Engineer: A phenylalanine on one of the target's helices sits amid the greasy side chains of this site. The target is a cyclic nucleotide-binding domain-containing protein: MALDDDILILSSVKLFQGFTQEQLRLLAFGAETTVLQADHKLYREDDVADSAYIVVSGLITLYRELGGERVPIGTAGPGTMLSELALIADTNRLTSASAAVDSEVIRLSRKMFHRILEEYPEIAVLLHERILEEFQQMIARIEELAPRFTG

The starting design is a 64-residue minibinder with two helices: MDEEEIEEIEELIEIAEQFFKSSDALRKRIDGEDDDEEDKFSDLVREWENIKAAMKLYGIFEKK

A model of the two together, with the target as the first chain:
Amino acid sequence: MALDDDILILSSVKLFQGFTQEQLRLLAFGAETTVLQADHKLYREDDVADSAYIVVSGLITLYRELGGERVPIGTAGPGTMLSELALIADTNRLTSASAAVDSEVIRLSRKMFHRILEEYPEIAVLLHERILEEFQQMIARIEELAPRFTG
Amino acid sequence: MDEEEIEEIEELIEIAEQFFKSSDALRKRIDGEDDDEEDKFSDLVREWENIKAAMKLYGIFEKK
Repeated sequence: MALDDDILILSSVKLFQGFTQEQLRLLAFGAETTVLQADHKLYREDDVADSAYIVVSGLITLYRELGGERVPIGTAGPGTMLSELALIADTNRLTSASAAVDSEVIRLSRKMFHRILEEYPEIAVLLHERILEEFQQMIARIEELAPRFTG
Repeated sequence: MDEEEIEEIEELIEIAEQFFKSSDALRKRIDGEDDDEEDKFSDLVREWENIKAAMKLYGIFEKK
């Protein structure tokens, strides 16, 4: 895949909105493209996540395993990012992921992303503001649902 | 509360914990540059701690 195509895909990712073309080019340069055969397991639920993936083509199935059964959670098509918070902090995979069909993904490692944060420290401020807003929204959503679901 | 509702709450809590960890990591990176600033993060951590305590009382925050 050409570098310009990677930059275009990266520019559509929510986490990277507001990044300059120079910053997106650096991300694209550090990225690793991988081709997955159908049924290839990309990662397992509860694995330590040291990277995020962006779907370039194909389809990734997300699922959990409950009582020995696979429970589908969703799918990820082109342009979808998986485990994006793994770029920032030690987190675990929330679901398992496998290729439903032959697919192509971009892998971005936390180690590489932290080098970008060293070069462009203003990104950390930008991301902190966004992630803090999301955290607040998650808290509000849980507070709305919790008394209702506990009964 | 049915099994589906419990699963939804547990999923939201897991996601929120990842947002907390990410916010915490970014704050620590920034604080090396901006000591003594009041921030919204401390207020949200307090609120998050209260939510987790409440969930423990309802048995939602159990792990196997």

Analyst: That residue is the target's Phe135, and both binder helices touch it. Every structure and binding effect here, however plausible, is computed rather than measured.

Engineer: I'm deciding whether to order R27P. Does it bind better or worse than the starting design, our incumbent?

Analyst: Worse; predicted binding drops. The binder's Arg27, late in helix 1, only grazes the target's His128. Proline rests against target Ala124, but binder Arg29 loses target Leu117 and binder Ile30 loses His128. Proline probably distorts the helix end, outweighing contacts gained elsewhere.

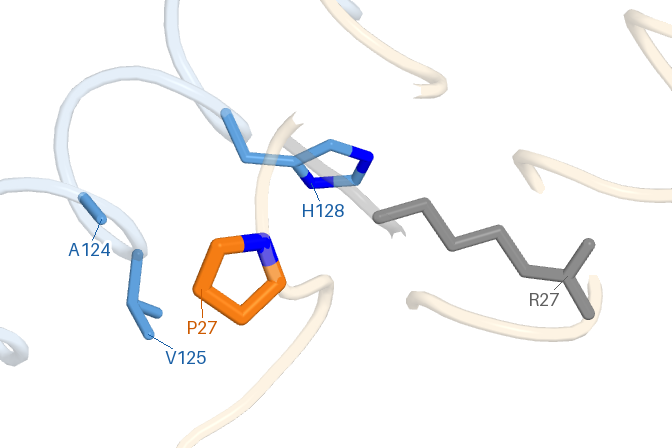
R27P near target Ala124, Val125 and His128, with the old side chain gray, the new one orange and target residues blue. Each close-up shows one of several predicted models, with close polar atoms joined by dashes; a bond that most other predictions lack is treated as absent in the text.

Engineer: Would K21R bind any differently from the incumbent?

Analyst: No, essentially no differently, as modelled. Lysine at this helix 1 position skims the target's loop at Ala89 and Asp90. Arginine keeps the charge and adds only a brush with target Asn92. Lys21 stays.

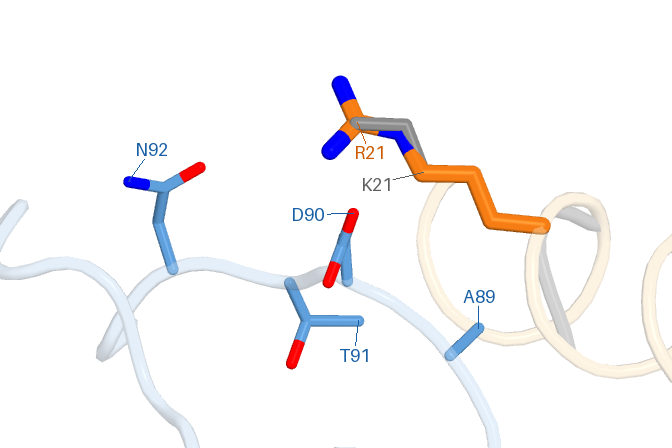
K21R beside target residues Ala89 to Asn92.

Engineer: What do A16G and F20K together do to the interaction?

Analyst: They are predicted to loosen it greatly. In helix 1, Ala16 lightly touches target Phe135, Met138 and Ile142, and Phe20 leans on Phe135. The variant has no reliable placement. Glycine may weaken the helix and lysine may suit this greasy patch poorly, but their effects can't be separated.

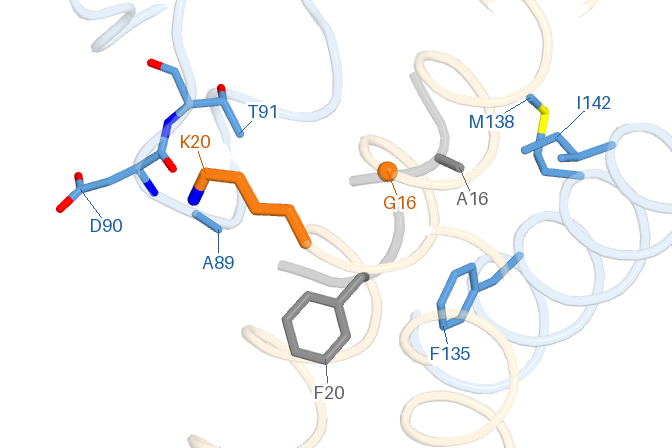
A16G and F20K laid onto the earlier pose, near target Phe135, Met138 and Ile142.

Engineer: Is binding preserved, improved or reduced following E5R with R29F?

Analyst: Sharply reduced, in the prediction. Early in helix 1, Glu5 has no lasting target contact, while Arg29 at the far end lies against target Leu117. That makes R29F the likelier culprit, but neither change is isolated, and the variant's position is too uncertain to show new contacts.

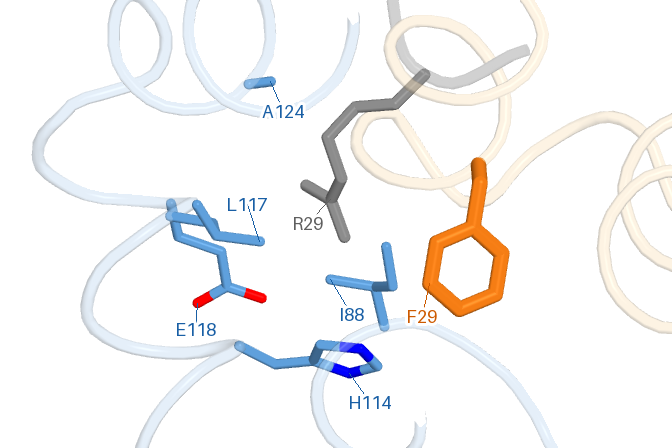
R29F near target His114, Leu117 and Glu118.

Engineer: Is E14D likely to gain or lose affinity?

Analyst: Likely neither; predicted affinity holds. Glu14 in helix 1 forms a salt bridge with target Arg64, which the shorter aspartate hardly reaches. The bridge seems to contribute little. The starting design remains the incumbent.

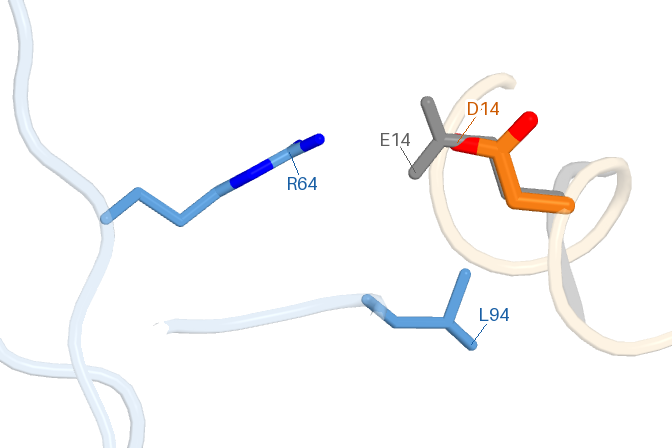
E14D beside target Arg64 and Leu94.

Engineer: Does F19Q bind better or worse?

Analyst: Better; predicted binding improves. Phe19, midway along helix 1, contacts target Leu85, Glu134, Phe135 and Met138. Glutamine keeps only Glu134 and Phe135, but binder Leu12 now meets Met138, and binder Ala16 settles against Phe135 and Met138. Removing the bulky ring may let the helix seat more closely. This becomes the incumbent.

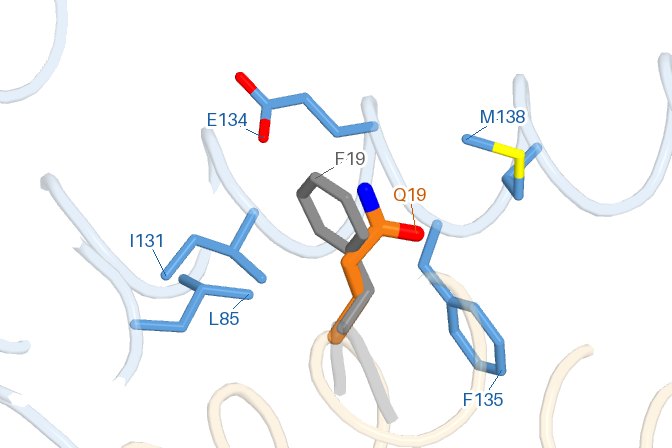
F19Q among target Leu85, Glu134, Phe135 and Met138.

Engineer: Would adding A16Q make it bind any differently?

Analyst: Yes, far more weakly, by prediction. The binder's Ala16 fits its methyl group against target Phe135 and Met138, and with glutamine no dependable complex emerges. There is probably no room for a long polar side chain.

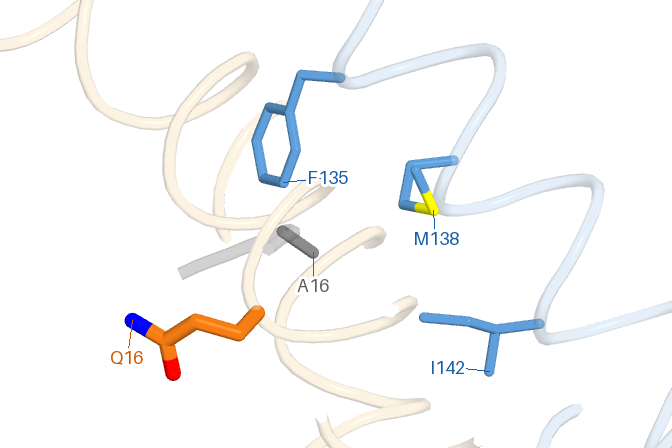
A16Q laid onto the earlier pose, near target Phe135, Met138 and Ile142.

Engineer: Say what I9T with F20I does to the interaction.

Analyst: It loosens the modelled interaction severely. In helix 1, Ile9 touches target Leu145 and Phe20 touches target Phe135; the variant can't be placed with confidence. Both changes shrink hydrophobic surface. Both steps replacing Phe20 fare badly, suggesting its ring matters, though each includes another change.

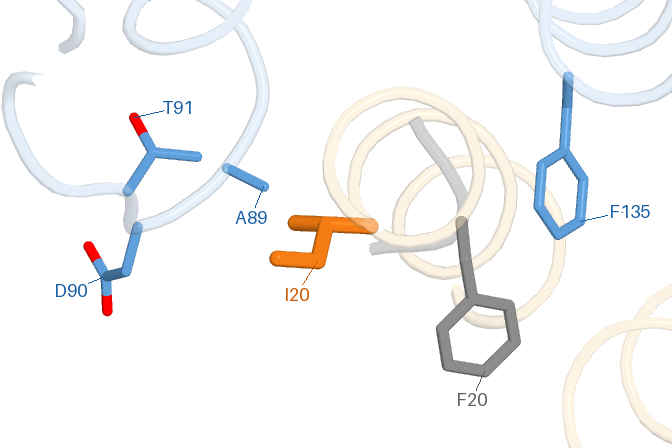
F20I laid onto the earlier pose, near target Ala89, Asp90, Thr91 and Phe135.

Engineer: Do L26Y and K40W preserve, improve or reduce binding?

Analyst: They greatly reduce predicted binding. Leu26 in helix 1 nestles among target Ile88, Ala124, Leu127 and His128, while Lys40 in helix 2 lies on target Leu132. Either larger ring could crowd the interface, but there is no trustworthy bound structure to show which.

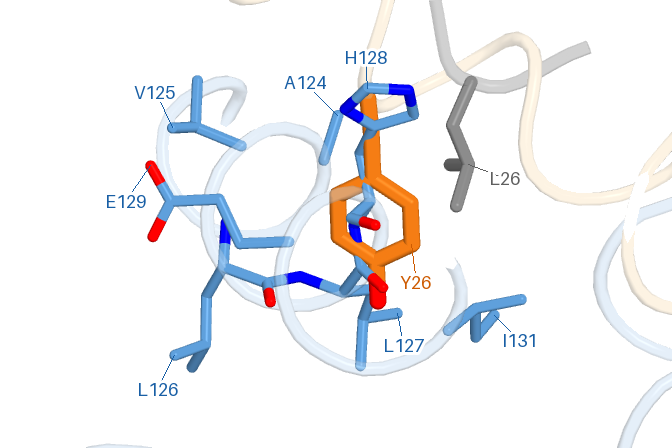
L26Y laid onto the earlier pose, near target Ala124, Leu127 and His128.

Engineer: Is L26Y paired with E47G likely to gain or lose affinity?

Analyst: It is expected to lose a great deal. Glu47 in helix 2 touches target Ile139 and sits near the like-charged Glu143. Glycine would remove that repulsion but could destabilize the helix, and again no clear placement emerges. L26Y is common to both steps, so tyrosine plausibly overfills leucine's pocket, though it never appears alone. The incumbent still carries only F19Q.

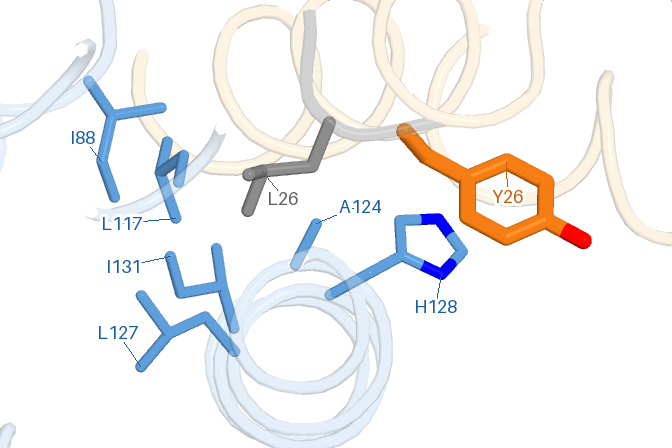
L26Y laid onto the earlier pose, near target Ile88, Leu117, Leu127 and Ile131.

Engineer: If I order S23L, should I expect better or worse binding?

Analyst: Better; computed binding improves. Ser23 in helix 1 hydrogen-bonds to target His128. Leucine instead presses against His128, Ile131, Leu132 and Phe135. Contacts elsewhere come and go, but covering this largely hydrophobic patch probably more than repays the lost bond. S23L joins the incumbent.

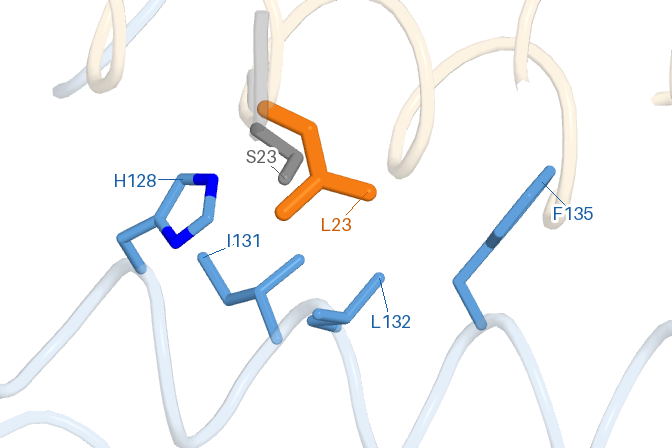
S23L beside target His128, Ile131, Leu132 and Phe135.

Engineer: Would A25E with E37L bind any differently?

Analyst: Yes, more strongly, as predicted. Ala25 in helix 1 scarcely reaches target Ile88 and Ala89, whereas the longer glutamate lies against Ile88. In helix 2, Glu37 has no consistent partner, and leucine just brushes target His128. These modest contacts don't establish which change helps. Both are carried forward.

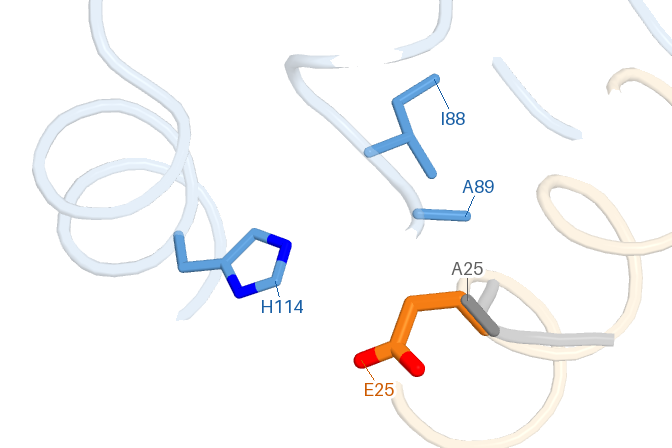
A25E near target Ile88, Ala89 and His114.

Engineer: What does I30M do to the interaction?

Analyst: Nothing notable; the modelled interaction holds. In the loop between the binder's helices, either side chain covers target Ala124, Val125 and His128, so the two hydrophobic residues appear interchangeable. Ile30 stays.

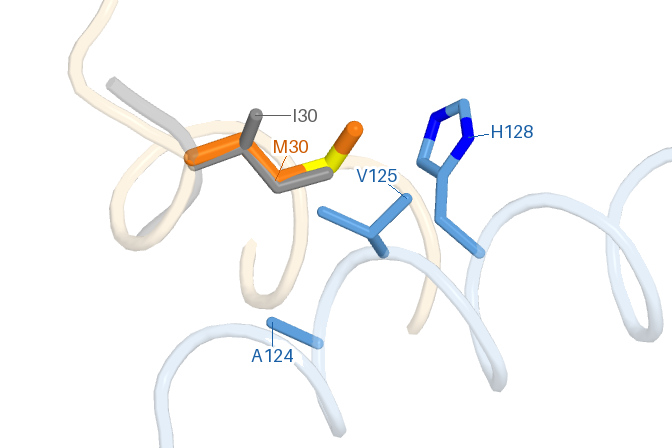
I30M beside target Ala124, Val125 and His128.

Engineer: Is binding preserved, improved or reduced after Q18N?

Analyst: Preserved, in the prediction. Gln18 in helix 1 touches target Thr91 and Leu94 and hydrogen-bonds to the backbone of Asn92. The shorter asparagine loses Leu94 but keeps the rest, which apparently suffices. Gln18 stays.

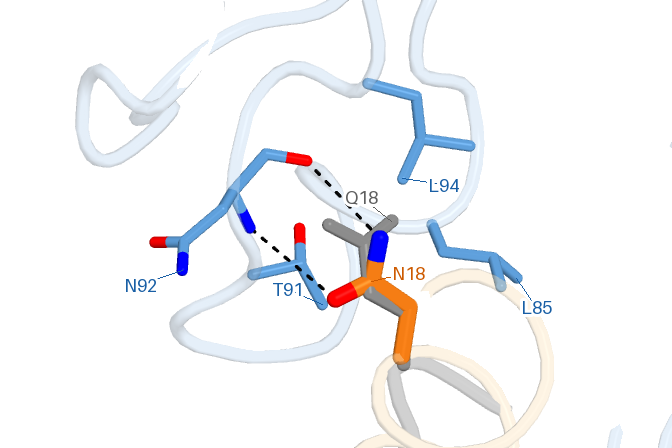
Q18N near target Thr91, Asn92 and Leu94.

Engineer: Assess whether E11D with E25S gains or loses affinity.

Analyst: Likely neither; computed affinity holds. In helix 1, Asp11 forms a salt bridge with target Arg64, which Glu11 only grazes, but binder Glu8 loses its bridge to target Arg141. Ser25 keeps the contact with target Ile88 and adds a hydrogen bond to its backbone. Gains and losses may cancel, and neither change is kept.

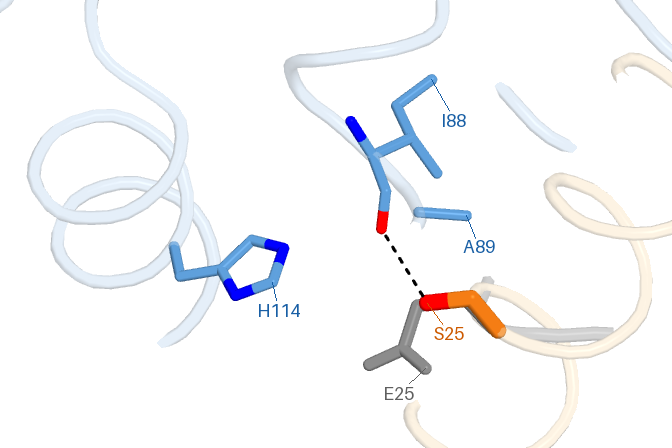
E25S near target Ile88, Ala89 and His114.

Engineer: Does K21V with K40F bind better or worse?

Analyst: Neither; predicted binding is about the same. Binder Val21, like lysine, only skirts the target loop around Ala89. Binder Lys40 has no stable contact in this incumbent, and phenylalanine reaches target Leu132 without evident benefit. The incumbent stands.

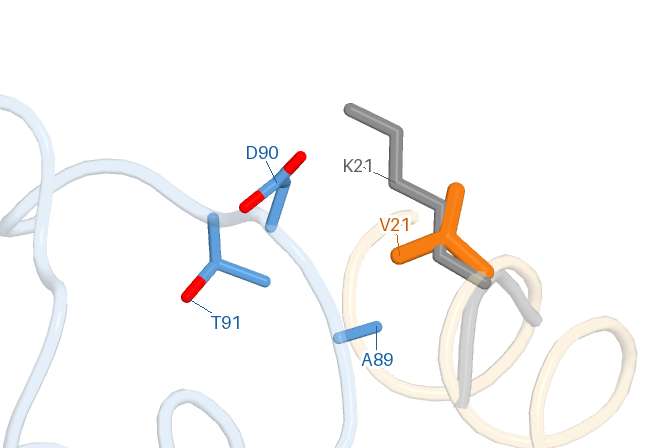
K21V beside target Ala89, Asp90 and Thr91.

Engineer: Which design is best overall?

Analyst: The one carrying F19Q, S23L, A25E and E37L, predicted to bind far better than the start: MDEEEIEEIEELIEIAEQQFKSLDELRKRIDGEDDDLEDKFSDLVREWENIKAAMKLYGIFEKK

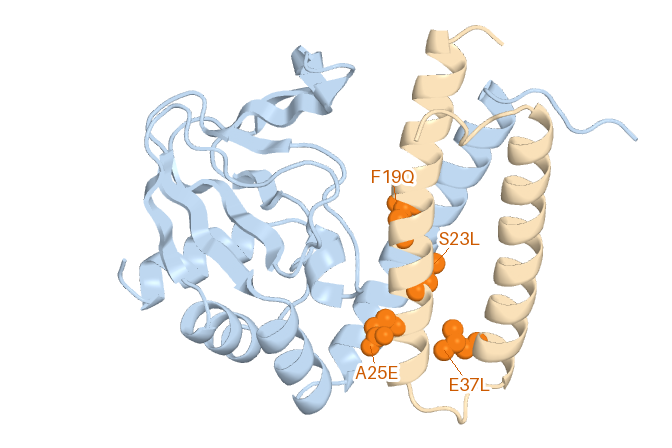
The final complex, with the target pale blue, the binder pale orange and the side chains changed by F19Q, S23L, A25E and E37L as orange spheres.

Engineer: So what does this target want from a binder?

Analyst: The predictions favor closely fitted hydrophobic cover along the target helix bearing Phe135. On the binder, that means leucine at 23, a small alanine at 16, and glutamine over phenylalanine at 19. Phe20 and Leu26 look worth keeping, though that evidence comes from paired changes, as does the support for Glu25 and Leu37. Leu12, Leu44 and Trp48 also line the interface but are never varied.

Toward the edges, the binder's position 18 accepts either amide and 30 accepts isoleucine or methionine, while salt bridges to target Arg64 seem to matter little. The predictions argue against proline at 27 and glutamine at 16, and less directly against tyrosine at 26, phenylalanine at 29 or losing the ring at 20.